# Tuning a minibinder against a Shewanella DUF2913 protein

The surface covered by this binder is a largely nonpolar helical face with charged residues at its edges, together with the loop that follows it and part of another helix. It belongs to a DUF2913 family protein from Shewanella, and the sequence used may be just one domain of that protein.

Target sequence: MKSLVDNSLLHLYFTVVETPRIVPVHKRNEILVRYLKPKLKDNHYRQIKRELRNMLSIGRNAKRDLEAKLVELRKLHQRLEESLTDAQKLFDLLEILRCEQGLESRFINENERRVPGFIYMLQEHGFNQAGEQVSPVSLFLESDKVYGLVEAIELTGLFGAELQQLNQDKLQGHILLHPINA

Starting binder, 71 residues: MILEELEELYEQAFDTDLDDDDFDDIKRRLKSLLRQIPEDDSSSEDRDRALSFLLDVLMRFAIRIQERRAR

In silico complex, binder last:
Amino acid sequence: MKSLVDNSLLHLYFTVVETPRIVPVHKRNEILVRYLKPKLKDNHYRQIKRELRNMLSIGRNAKRDLEAKLVELRKLHQRLEESLTDAQKLFDLLEILRCEQGLESRFINENERRVPGFIYMLQEHGFNQAGEQVSPVSLFLESDKVYGLVEAIELTGLFGAELQQLNQDKLQGHILLHPINA
Amino acid sequence: MILEELEELYEQAFDTDLDDDDFDDIKRRLKSLLRQIPEDDSSSEDRDRALSFLLDVLMRFAIRIQERRAR
């Protein structure tokens, strides 16, 4: 399925760049339908004939956009690949901390005041497109739980943890999460 | 290397000073790279990554070409 989507889009866009005029949506639909229709008789794709027929139905409808559907499917497949990785471990860690420590998490927002008892994270990505961790992830919090949090994180086995900075007077901590997959 | 050439083509596809000869060159280089990347559904991760990156470059190039024709 993933390769059929990618190959269909490759075919479309090479056809578009070779065409000397504007290629509107209905012509893009025709290009894609012409490419996909023979695949119904190809044994390589016999397990996905229902999906092929659905794509053809979309492309044969002048009010629909098969290109947009294929791009959507490509993005979905990319997200599913990323979710099986270190990024999924971060979600698992945050759920453990919520359930066991009562510490909910949020992304840092310049327009909102930070609330004690919440874990705040930068919107920056510490993960590559494959979902592998390529830099430490920063957790910021104001809580009396900051003292034991590094050990609690390491006991999960999901990440290494390091207390980068601690303001004891305000119970404010900056914790770095490090990858443990070497 | 295929990935290094794809990175160069990606940067070129966003260059504002491209003329018709430049677009023809980018098109030819993308076709050449597609022939170098085997189309096999039992592919390695490296082949899949290269094909996915080629598709990204081609999509942006196709947008660029269509915008040029609309002017």

The binder's second and third helices lay across target Leu10, Tyr13, Phe14 and Val17. Around that patch sat the target's Glu18, its Arg74 and the loop from Thr19 to Val23. Each design added mutations to the working design, meaning the best binder so far, and was compared with it. All structures and outcomes here were computed, not measured in an experiment.

## Design 1

Lys27→Asn/Ser52→Trp/Leu55→Glu/Met59→Tyr was computed to be strongly unfavorable. The model could no longer place the binder reliably, so the new contacts were unknown.

In the starting binder, Leu55 had nestled among target Asp6, Leu9, Leu10, Tyr13 and Arg74. Ser52 had hydrogen-bonded to target Arg74, Lys27 had rested on target Val17 and Glu18, and Met59 on target Tyr13. A carboxylate in the mostly greasy site at 55 was a plausible cause, as was a bulky ring at 52, but the four effects could not be separated.

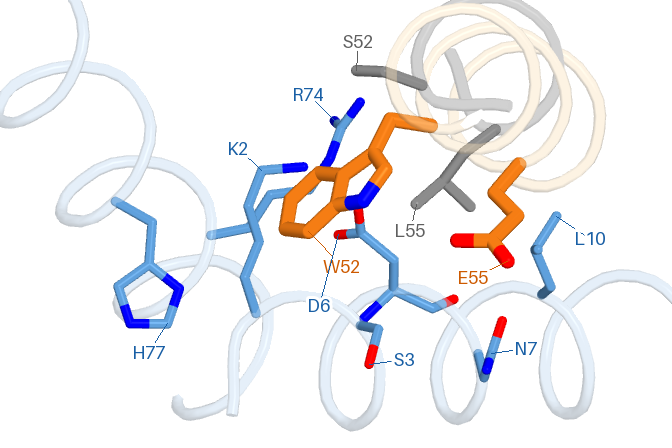
Leu55→Glu and Ser52→Trp, laid onto the earlier pose near target Asp6, Leu10 and Arg74, with old side chains in gray, new ones in orange and target residues in blue. Only one of the repeated predictions is pictured each time, with dashes for its possible hydrogen bonds; the discussion ignores those that don't recur across predictions.

## Design 2

Leu58→Arg underperformed badly in silico, again leaving no trustworthy binding mode. Binder Leu58, on the third helix, had touched target Leu10, Tyr13, Phe14 and Val17 at the center of the patch. Burying a charge means stripping away its water, and these nonpolar neighbors probably offered arginine little in return.

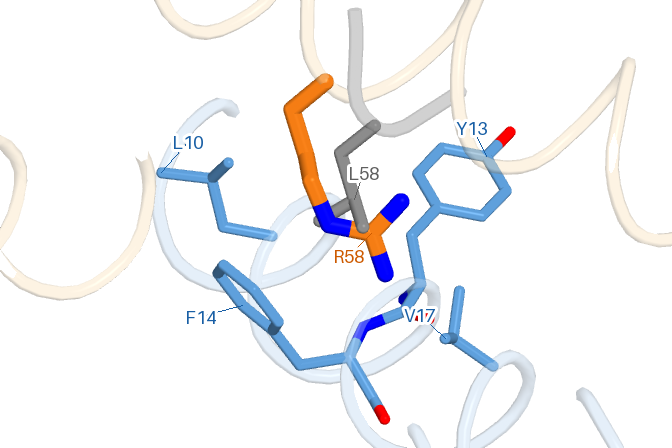
Leu58→Arg with target Leu10, Tyr13, Phe14 and Val17.

## Design 3

Gln66→Gly made no appreciable computed difference and was not kept. Binder Gln66 had leaned on target Val16, Ile22 and Val23 and hydrogen-bonded to the backbone of Arg21 and Val23. Glycine made no lasting contact at all. A side chain can evidently look well connected yet contribute little, perhaps because exposed hydrogen bonds merely replace bonds to water.

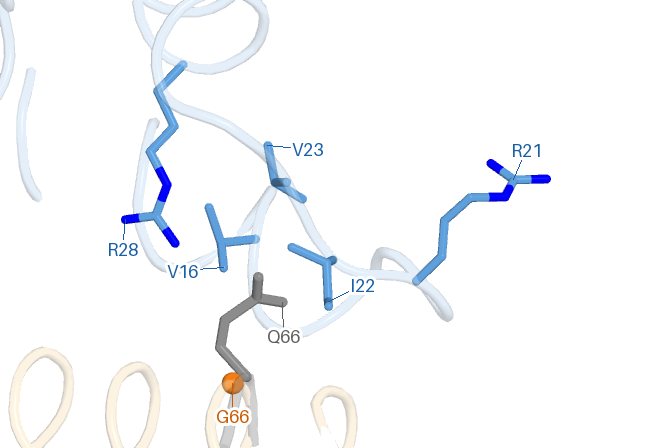
Gln66→Gly with target Val16, Arg21, Ile22, Val23 and Arg28.

## Design 4

Leu34→Phe/Leu58→Glu/Met59→Ile/Ala70→Met was computed to be highly unfavorable. Binder Phe34 added target Leu10 to its Phe14 contact, Met70 settled on target Ile22, and Ile59 stayed on target Tyr13. Glu58 gave up target Val17 and hydrogen-bonded to the backbone of Phe14, while binder Leu54 moved from Phe14 to Leu10.

A charge at position 58 was again the leading suspect, although this combination did not isolate it.

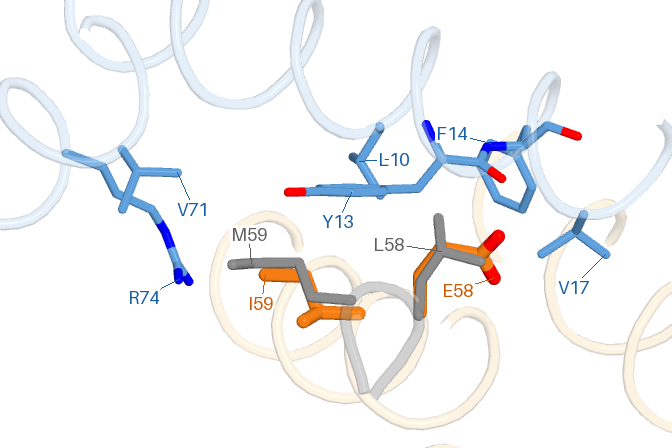
Leu58→Glu and Met59→Ile with target Leu10, Tyr13, Phe14, Val17 and Arg74.

## Design 5

In silico, Lys27→Tyr underperformed by a wide margin. On the binder's second helix, tyrosine kept lysine's contacts with target Val17 and Glu18, reached Phe14, and added a hydrogen bond to Glu18. These apparent gains did not explain the outcome, and the starting binder remained the working design.

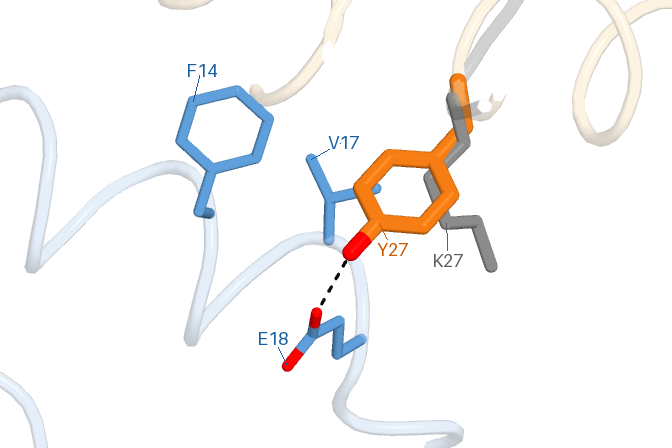
Lys27→Tyr with target Phe14, Val17 and Glu18.

## Design 6

Lys27→His was computed to be favorable and became the working design. Like tyrosine, binder His27 touched target Phe14, Val17 and Glu18 and added a hydrogen bond to Glu18 that lysine had lacked.

A compact polar ring can lie against nonpolar residues while bonding to a carboxylate, which may suit this edge of the patch. Since tyrosine had the same partners, the difference presumably lay in size or geometry.

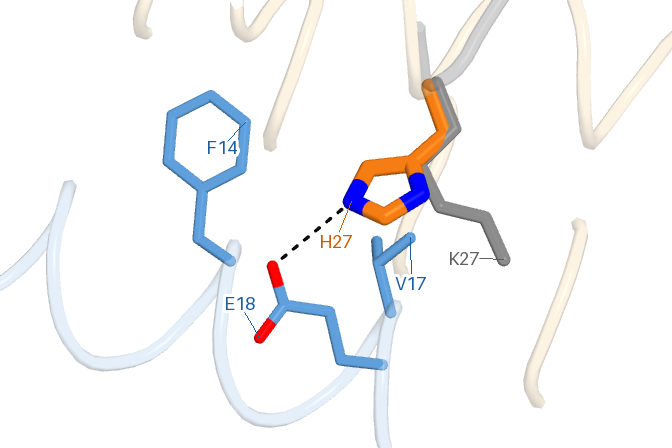
Lys27→His, with the old binder laid onto the new pose beside target Phe14, Val17 and Glu18.

## Design 7

Lys31→Arg/Leu34→Tyr/Phe61→Leu/Ile65→Met outperformed the working design in silico, and all four mutations were carried forward with His27.

Binder Arg31 preserved lysine's contact with target Phe14 and its salt bridge to Glu18. Tyr34 took over leucine's place against Phe14, and Met65 took over isoleucine's against target Val17. Leu61 also rested on Val17, which Phe61 had not consistently reached in the His27 design. Each swap kept the charge or the largely nonpolar character of its position, so a finer fit was a reasonable inference, with no single mutation able to claim the credit.

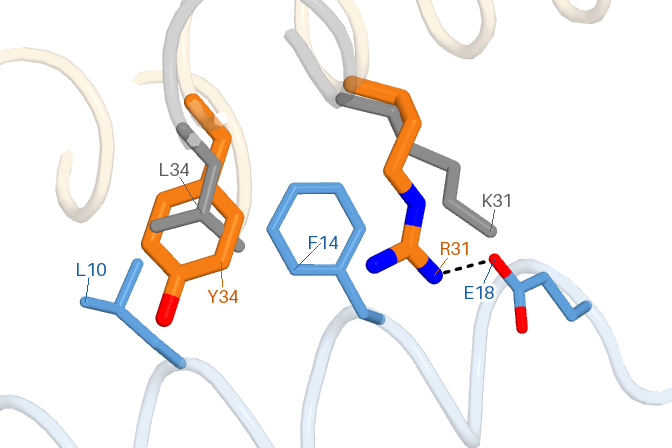
Lys31→Arg and Leu34→Tyr with target Leu10, Phe14 and Glu18.

## Design 8

Met59→Gln was computed to be roughly neutral and was not adopted. Binder Gln59 lay against target Tyr13, as methionine had, and added a hydrogen bond to it. Tyrosine offers both a ring and a hydroxyl, which may be why a nonpolar and a polar neighbor of similar length served equally well.

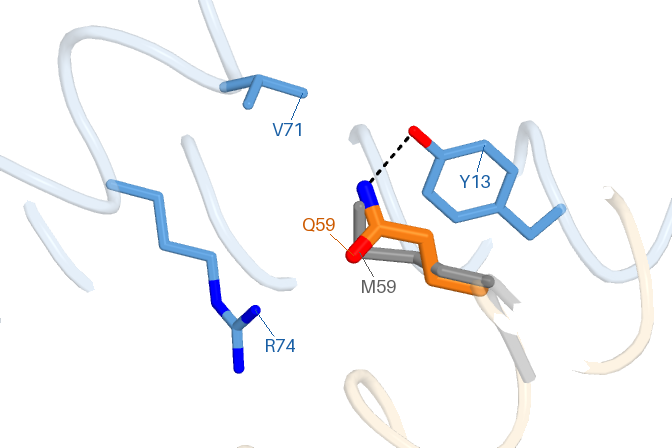
Met59→Gln with target Tyr13, Val71 and Arg74.

## Design 9

Leu30→Met/Ser52→Gln/Ala62→Leu/Arg69→Glu proved sharply unfavorable in the computation. Binder Arg69 had hydrogen-bonded to the backbone of target Val16, Val17 and Thr19, whereas Glu69 only grazed Pro20. Carbonyls at the end of a helix welcome a positive hydrogen-bond donor, a role glutamate cannot fill.

Gln52 kept only the backbone hydrogen bond to target Arg74. Met30 gained a firmer contact with target Phe14 and Leu62 reached Val17, but the binder shifted and its His27 lost the bond to Glu18. Several of these changes could have contributed.

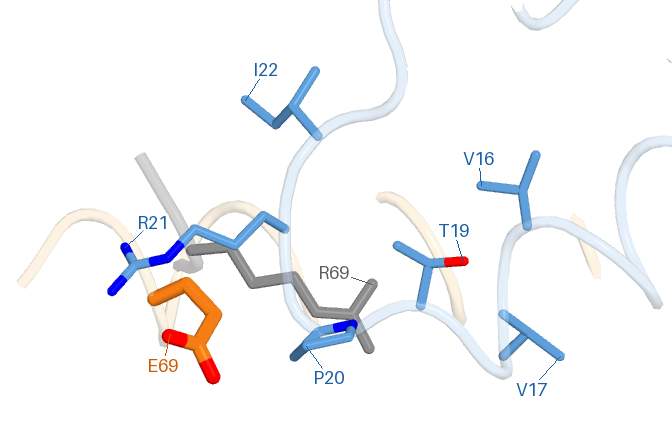
Arg69→Glu with target Val16, Val17 and the loop from Thr19 to Ile22.

## Design 10

Tyr34→Trp/Asp56→Glu/Leu58→Tyr/Arg69→Phe heavily underperformed in silico. Binder Glu56 retained the salt bridge to target Arg74, and Trp34 spanned target Leu10 and Phe14. Tyr58 traded Leu10 for Val17, while Phe69 lay along the target loop without arginine's backbone hydrogen bonds.

Binder His27 and Leu54 both left Phe14, and His27 lost its bond to Glu18. Crowding by the larger rings, the missing hydrogen bonds, or both might have been responsible.

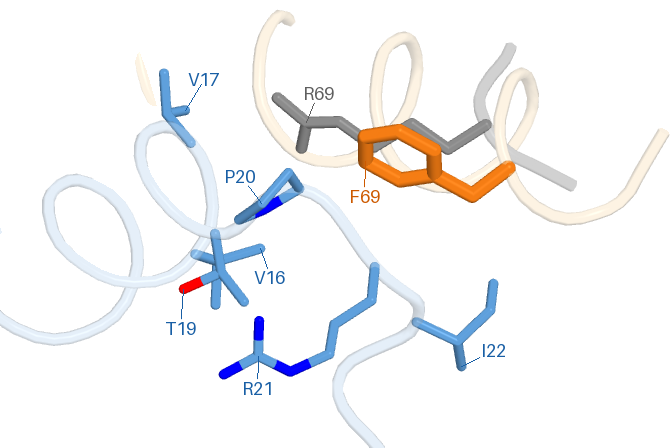
Arg69→Phe with target Val16, Val17, Thr19, Pro20, Arg21 and Ile22.

## Design 11

For Leu30→Tyr/Leu55→Phe/Ala62→Gly/Ala70→Arg, the computed effect was very unfavorable, and no dependable arrangement of the complex emerged. Binder Leu30 and Ala70 had only brushed target Phe14 and Ile22, respectively, whereas Leu55 had been well enclosed and Ala62 had sat on target Tyr13. Phenylalanine may have been too large for the site at 55, and glycine may have loosened the helix, but neither idea was tested alone.

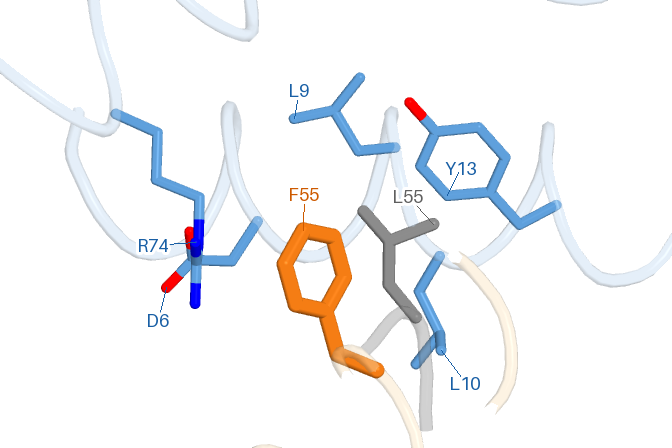
Leu55→Phe with target Asp6, Leu9, Leu10, Tyr13 and Arg74.

## Design 12

Arg31→Leu/Glu45→Ile/Leu58→Ile/Gln66→Met underperformed markedly in silico. Binder Leu31 still touched target Phe14 but could not form the salt bridge to Glu18, and His27 lost its bond to that glutamate too. Ile58 exchanged target Leu10 for Val17, Met66 kept only target Val16, and position 45 stayed clear of the target.

Since removing the Gln66 side chain had been tolerated earlier, the loss of Glu18's partners and the altered branching at 58 were likelier explanations.

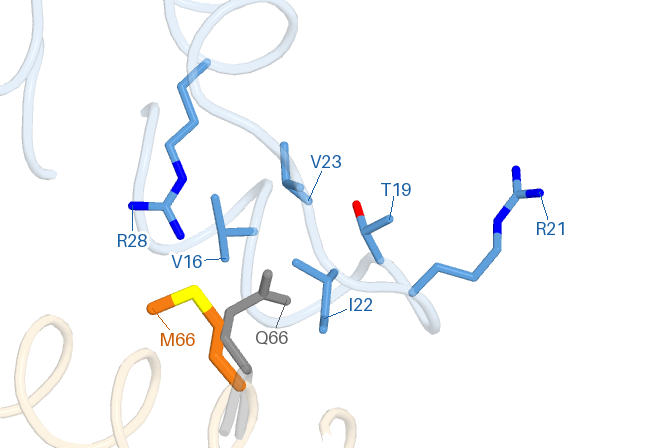
Gln66→Met with target Val16, Thr19, Arg21, Ile22, Val23 and Arg28.

## Design 13

Leu30→Met/Leu55→Arg/Leu58→Phe/Leu61→His was computed to be severely unfavorable, and the binder docked in a different way. Its Arg55 retained only target Leu10 out of leucine's five neighbors, while Met30 and Phe58 made no persistent contacts. His61 left target Val17 and hydrogen-bonded to the backbone of target Gln123. Replacing three interface leucines together probably removed the nonpolar ridge that had set the binder's position.

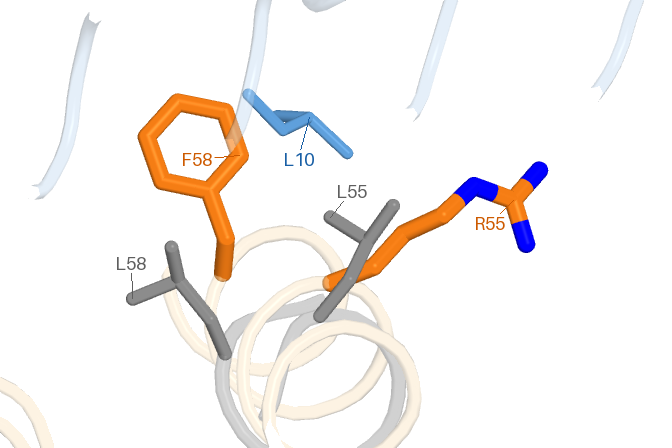
Leu55→Arg and Leu58→Phe, with the old binder laid onto the new pose near target Leu10.

## Design 14

Ala62→Met underperformed substantially in silico. Where binder Ala62 had touched only target Tyr13, methionine also reached Val16 and Val17. Binder Tyr34 gained contacts too, but Leu61 lost Val17, and Gln66 lost Val16 and its bond to the Arg21 backbone. The long side chain seemed to displace its neighbors, suggesting that there was little spare room here.

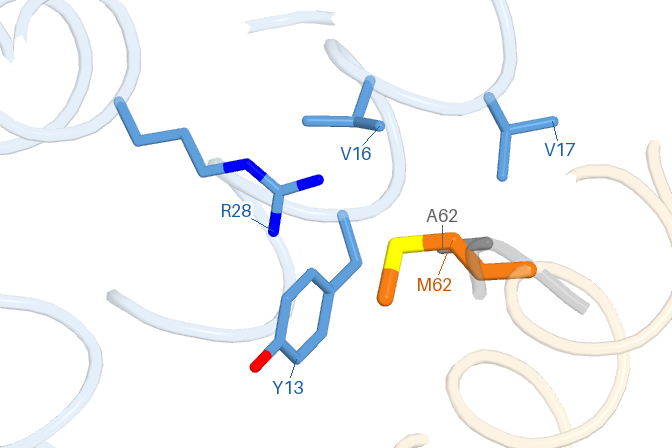
Ala62→Met with target Tyr13, Val16, Val17 and Arg28.

## Design 15

Leu61→Phe left the computed outcome essentially unchanged and was not retained. The restored binder phenylalanine rested on target Val17 just as leucine had, with some reshuffling elsewhere, including the loss of the His27 and Leu54 contacts with target Phe14. This reversal suggested that the gain in Design 7 owed more to the mutations at 31, 34 and 65 than to Leu61.

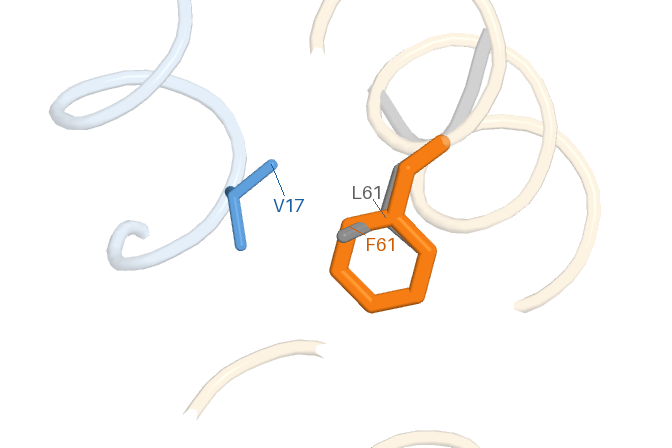
Leu61→Phe with target Val17.

## The resulting binder

The best binder overall was Design 7, carrying Lys27→His/Lys31→Arg/Leu34→Tyr/Phe61→Leu/Ile65→Met. It outperformed the starting binder in silico, and its interface was predicted with confidence.

Final sequence: MILEELEELYEQAFDTDLDDDDFDDIHRRLRSLYRQIPEDDSSSEDRDRALSFLLDVLMRLAIRMQERRAR

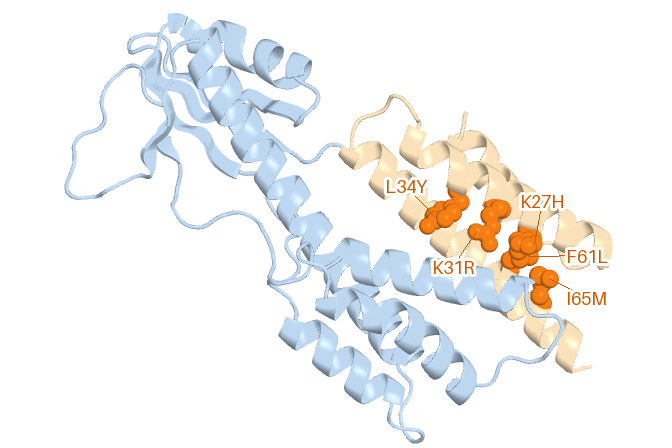
The whole final complex, with the target in pale blue, the binder in pale orange and side chains that differ from the start as orange spheres.

## What the predictions favored

At the center, the predictions favored leucines at binder positions 55 and 58, covering target Leu10, Tyr13 and Phe14, with a small alanine at 62. Every design that changed one of these fared far worse, although only Arg58 and Met62 were tested alone. Nonpolar side chains at 54, 61 and 65 and tyrosine at 34 completed the cover over target Phe14 and Val17.

At the edges, the favored binder matched the target's polar groups. His27 and Arg31 engaged target Glu18, Ser52 and Asp56 held target Arg74, and Arg69 bonded to the backbone where the target helix turned into its loop. Of these, only His27 was supported by a single mutation. There was latitude for glutamine at 59, phenylalanine at 61 and even glycine at 66.

The predictions argued against charge in the central patch, bulk at 62 and tyrosine at 27, and more tentatively against removing either arginine at 31 or 69. They also warned against trusting added contacts alone, since several designs gained some and still underperformed.